# Side-chain substitutions in a nanobody against a Comamonas thioredoxin family protein

Target, a thioredoxin family protein from Comamonas: MSMGTRPGTTLWQPITDCADLQTRLPSAPTALVLWGGTHCGVCQAIAPRLAAMAAEHFPQLPLLYVDCQATPAACAQYGVFTLPVLRLYVNGHSALEYARAFGVAQVQQEVAAVLARLAALED

Starting binder, a 117-residue nanobody (VHH): QVQLVESGGGLVQAGGSLRLSCAASGITLSDYGNAWYRQDPGKQRALVARILSDGNIYYDDSVKGRFTISRDNAKNTVHLQMNSLKPEDTAVYYCNAFLVDELRGYWGQGTQVTVSS

The site on the target comprised helical residues (Gln22, Thr23, Pro26, Ser27, Tyr78, Val114, Arg117, Leu118), strand residues (Val90, His93, Ser94, Ala95) and loop residues (Asn91, Gly92, Leu121). All structures and binding outcomes were predictions from modeled interfaces, not measurements.

Numbering is sequential along each chain, without an antibody scheme. Every substitution was made in the binder and compared with the current lead, initially the starting design, which had no reliable docked position.

## Step 1. p.Asn34Val

For binding to the target, p.Asn34Val was predicted to be beneficial, and the variant became the current lead. The binder now adopted a defined pose, although Val34 in CDR1 made no persistent target contact. Valine favors extended backbone and may have helped indirectly by steadying the fold.

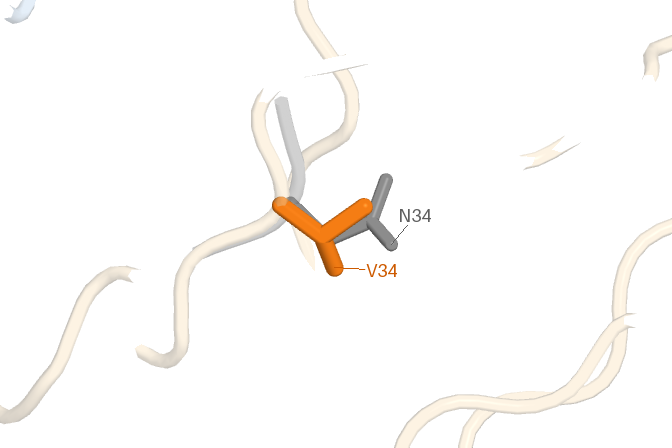
The p.Asn34Val substitution, old side chain gray and new orange; target residues, blue in these close-ups, were too distant to draw. Each close-up shows one of several predicted models, with close polar atoms joined by dashes; the text counts only contacts that most of the models share.

## Step 2. p.Val100Asp/p.Glu102Ser

The computed call for p.Val100Asp/p.Glu102Ser was that binding fell sharply. In the lead's CDR3, Val100 rested against target His93 and Ala95, while the Glu102 backbone hydrogen-bonded to target Arg117. The variant could not be placed reliably and was dropped. Burying aspartate's charge is generally costly, but the two effects could not be separated.

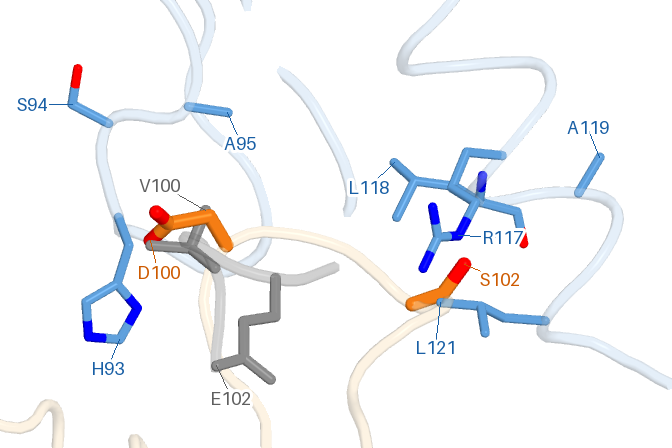
The p.Val100Asp/p.Glu102Ser variant overlaid on the earlier pose, near target His93, Ala95 and Arg117.

## Step 3. p.Glu102Asp

The predicted verdict on p.Glu102Asp was a severely impaired binder, so the lead stayed. The backbone hydrogen bond to target Arg117 gave way to an uncertain pose. Aspartate kept the charge but shortened the side chain, suggesting that reach or loop conformation mattered; a backbone contact alone did not explain the loss.

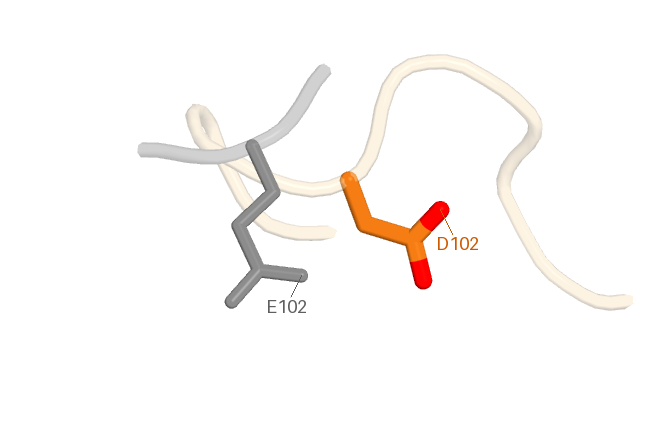
The p.Glu102Asp variant overlaid on the earlier pose, with no target residue close enough to draw.

## Step 4. p.Ser53Thr

The affinity of the p.Ser53Thr variant was estimated to be higher than that of the current lead, which it replaced. Ser53 in CDR2 had hydrogen-bonded to target His93 through both backbone and side chain. Threonine preserved those bonds and also packed against the histidine, probably because it added a methyl group while retaining the hydroxyl.

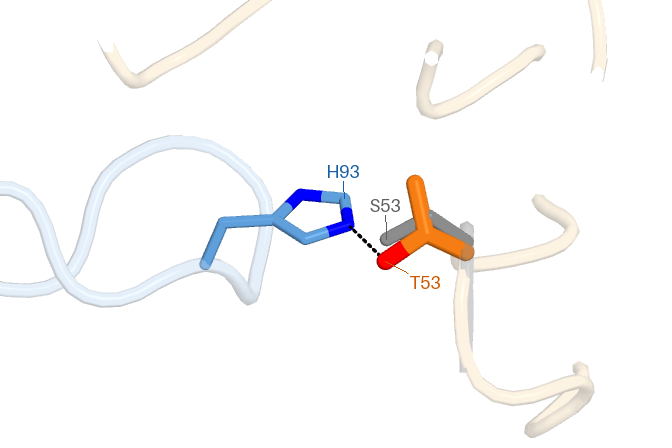
The p.Ser53Thr substitution beside target His93.

## Step 5. p.Leu52Arg

With p.Leu52Arg present, the binder's hold was expected to loosen greatly, and the substitution was discarded. Leu52 in CDR2 had nestled against target Pro26, Gly92 and His93; with arginine, no dependable pose emerged. A long, charged side chain was probably ill suited to a patch offering mainly ring and backbone surfaces.

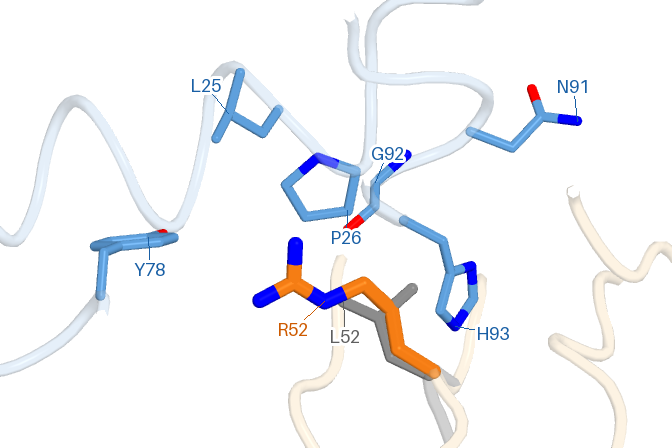
The p.Leu52Arg variant overlaid on the earlier pose, near target Pro26, Gly92 and His93.

## Step 6. p.Glu102Tyr

For target binding, p.Glu102Tyr was predicted to be detrimental and was not kept. Tyrosine retained the backbone hydrogen bond to target Arg117, so the contacts did not explain the decline. Together with the aspartate result, this suggested that glutamate's length and charge both helped.

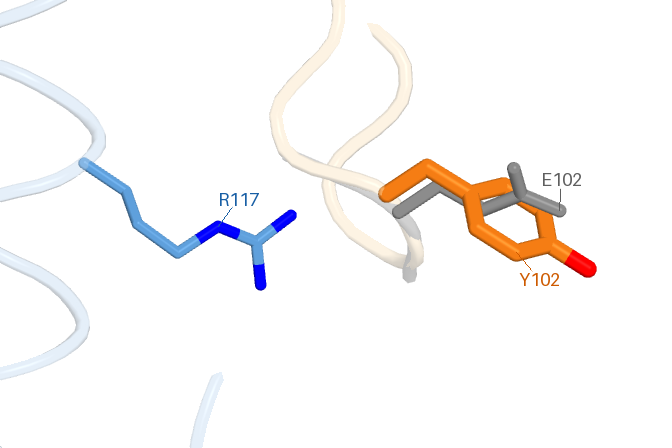
The p.Glu102Tyr substitution beside target Arg117.

## Step 7. p.Thr53Leu/p.Val100Gly

For p.Thr53Leu/p.Val100Gly, modeled binding was down steeply, leaving the lead unchanged. Binder Thr53 and Val100 had both engaged target His93, with Val100 also covering Ala95. Leucine removed the hydroxyl, glycine removed an entire side chain, and the pose became uncertain. This step alone could not apportion the loss.

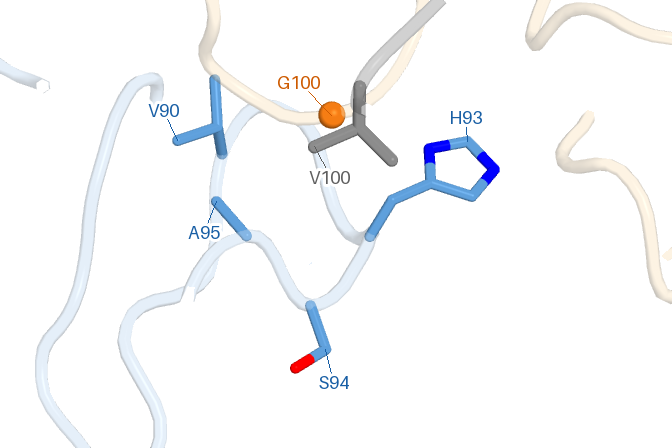
The p.Val100Gly substitution of the double variant, overlaid on the earlier pose near target Val90, His93, Ser94 and Ala95.

## Step 8. p.Asp54Asn

The p.Asp54Asn variant was predicted to be an improved binder and became the current lead. Neither residue at this CDR2 position touched the target consistently, so direct contacts did not account for the gain. Removing a negative charge while preserving size may have suited the loop or its surroundings.

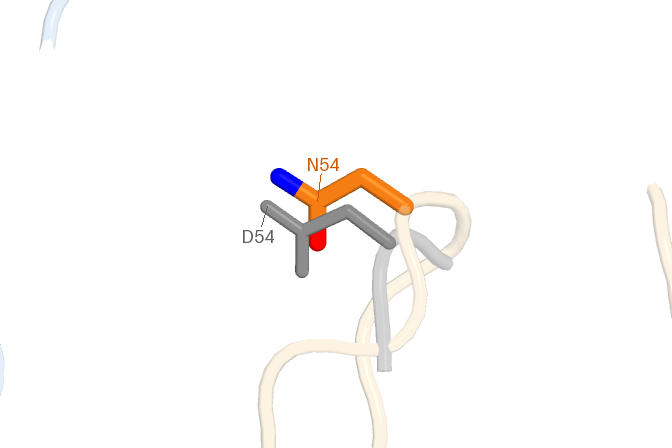
The p.Asp54Asn substitution, with no target residue close enough to draw.

## Step 9. p.Val100Gly

For p.Val100Gly alone, estimated affinity was far below that of the current lead, which was retained. Without valine against target His93 and Ala95, the binder had no well-defined placement. Glycine probably left a gap and made CDR3 more flexible. This substitution was sufficient to explain step 7, leaving the effect of Leu53 unresolved.

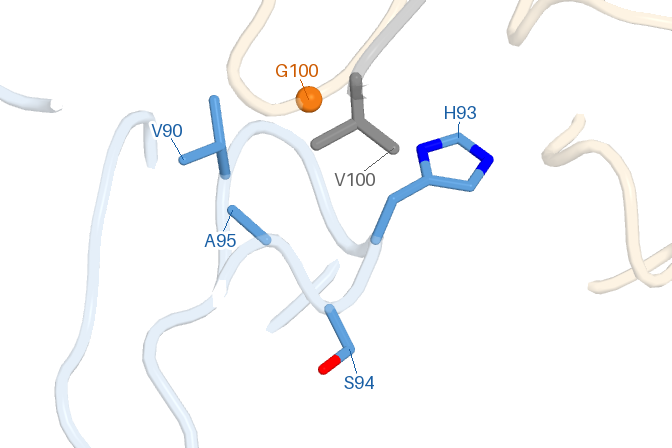
The p.Val100Gly variant overlaid on the earlier pose, near target Val90, His93, Ser94 and Ala95.

## Step 10. p.Thr28Ile/p.Asn56Ile

With p.Thr28Ile/p.Asn56Ile in place, the binder's hold was expected to tighten, and both substitutions entered the current lead. Position 28 in CDR1 made no lasting target contact before or after. In CDR2, Asn56 had also made none, whereas Ile56 grazed target Gln22, Pro26 and Tyr78. That extra nonpolar contact may have helped, but neither substitution was tested alone.

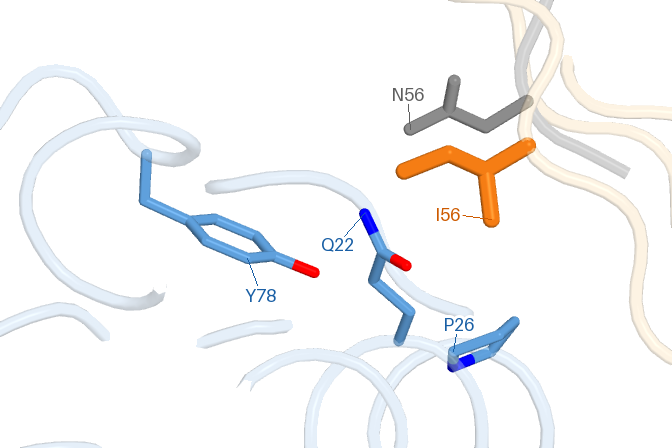
The p.Asn56Ile substitution near target Gln22, Pro26 and Tyr78.

## Step 11. p.Asp101Glu

For binding to the target, p.Asp101Glu was predicted to be neutral, and the lead kept Asp101. Neither acid at this CDR3 position formed a stable target contact, which probably explained why extra length made little difference.

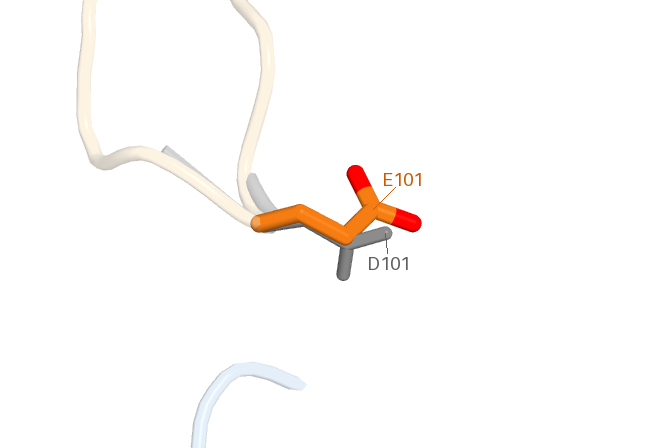
The p.Asp101Glu substitution, with no target residue close enough to draw.

## Step 12. p.Tyr58Leu

The computed call for p.Tyr58Leu was weaker binding, so tyrosine stayed. Tyr58 in CDR2 had lain across target Thr23, Pro26 and Ser27. Leucine kept Pro26 and Ser27 but missed Thr23, and the binder's framework Leu47 lost its contact with Ser27. The broad aromatic ring apparently covered this helical surface better.

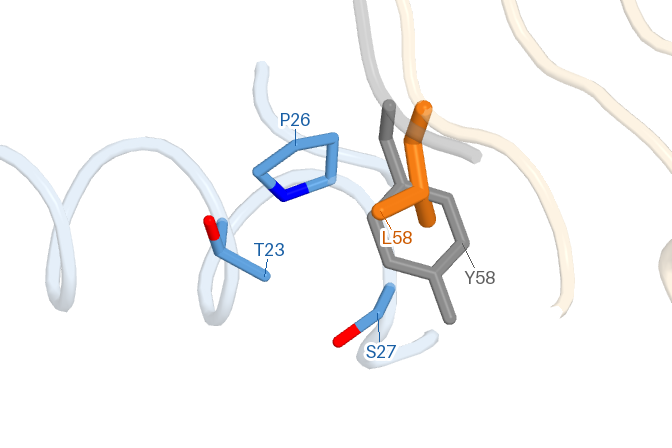
The p.Tyr58Leu substitution beside target Thr23, Pro26 and Ser27.

## Step 13. p.Thr53Leu/p.Phe98Thr

The predicted verdict on p.Thr53Leu/p.Phe98Thr was a greatly impaired binder, and it was set aside. Thr53 had hydrogen-bonded to target His93, while Phe98 in CDR3 had pressed against target Val90, Asn91 and Leu118. The variant lacked a credible pose. Loss of the hydroxyl, the ring or both could have been responsible.

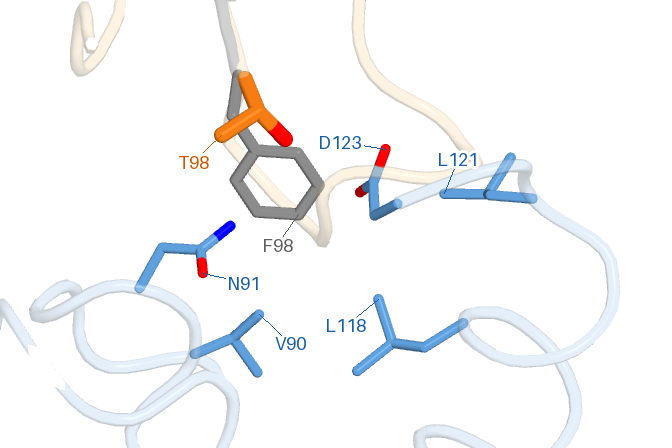
The p.Phe98Thr substitution of the double variant, overlaid on the earlier pose near target Val90, Asn91 and Leu118.

## Step 14. p.Phe98Tyr

The affinity of the p.Phe98Tyr variant was estimated to be much lower than that of the current lead, so Phe98 remained. Adding only a hydroxyl to the ring that met target Val90, Asn91 and Leu118 left the pose in doubt. This largely nonpolar patch probably offered the hydroxyl too little room or no hydrogen-bonding partner.

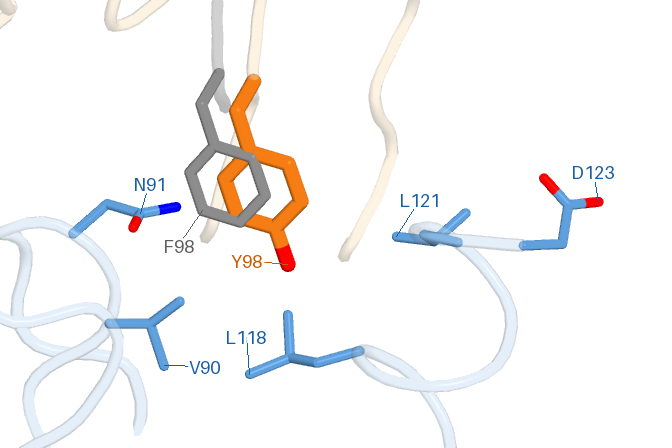
The p.Phe98Tyr substitution near target Val90, Asn91, Leu118 and Leu121.

## Step 15. p.Val100Ser/p.Leu103Ile

With p.Val100Ser/p.Leu103Ile present, the binder's hold was expected to slacken drastically, and neither substitution was kept. In CDR3, Val100 had contacted target His93 and Ala95, and Leu103 had leaned on target Val114 and Arg117. The variant docked unconvincingly. Serine reduced nonpolar surface and isoleucine moved a branch toward the backbone, but their contributions were not isolated.

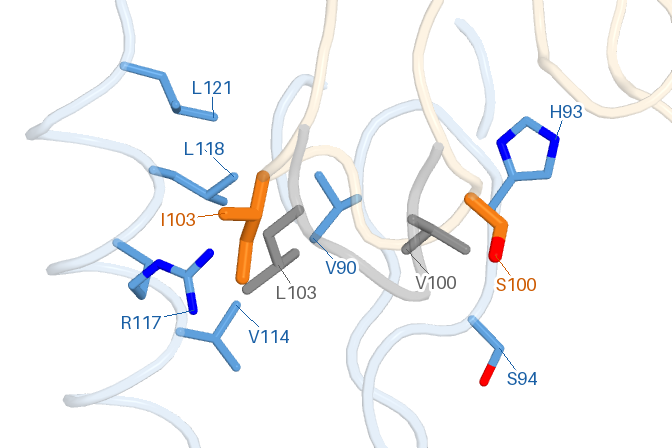
The p.Val100Ser/p.Leu103Ile variant overlaid on the earlier pose, near target His93, Val114 and Arg117.

## Step 16. p.Val100Phe

For target binding, p.Val100Phe was predicted to be strongly detrimental, and the lead stood. Valine's packing against target His93 and Ala95 gave way to an unreliable pose. Since glycine had also fared poorly, this position probably required a close steric fit as well as nonpolar character.

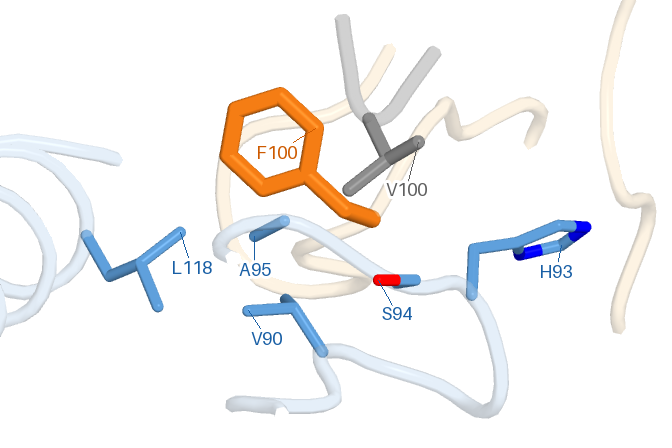
The p.Val100Phe variant overlaid on the earlier pose, near target Val90, His93, Ala95 and Leu118.

## The resulting design

The best design was the lead from step 10, carrying p.Thr28Ile/p.Asn34Val/p.Ser53Thr/p.Asp54Asn/p.Asn56Ile. It had a confidently modeled interface and was predicted to bind far better than the start.

Final binder: QVQLVESGGGLVQAGGSLRLSCAASGIILSDYGVAWYRQDPGKQRALVARILTNGIIYYDDSVKGRFTISRDNAKNTVHLQMNSLKPEDTAVYYCNAFLVDELRGYWGQGTQVTVSS

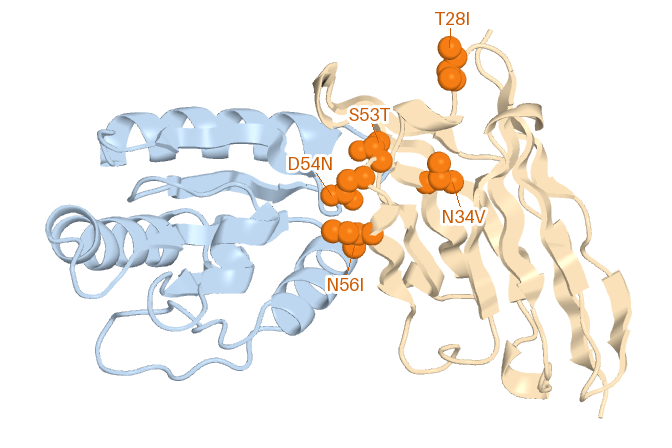
The final complex, target pale blue and binder pale orange, with side chains differing from the start as orange spheres.

## What the target favored

The predictions favored an interface carried by CDR2 and CDR3. In CDR2, Thr53 supplied both a hydroxyl and packing for target His93, Leu52 provided nonpolar bulk against target Pro26, Gly92 and His93, and aromatic Tyr58 covered the target helix at Thr23, Pro26 and Ser27. Binder Arg50 hydrogen-bonded to target Asn91 and the Pro26 backbone, and framework Leu47 touched target Ser27, although neither binder residue was varied.

In CDR3, the models preferred an unsubstituted phenyl ring at 98, compact nonpolar valine at 100, and glutamate at 102 beside target Arg117. Leu103 packed against target Val114 and Arg117 but was never changed alone. Outside the main contacts, they favored binder Val34, Asn54 and the Ile28/Ile56 pair, and accepted either acid at 101.

The changes to avoid, according to the predictions, were arginine at binder position 52, leucine in place of the ring at 58, a hydroxyl on the ring at 98, much less or much more bulk at 100, and aspartate or tyrosine at 102.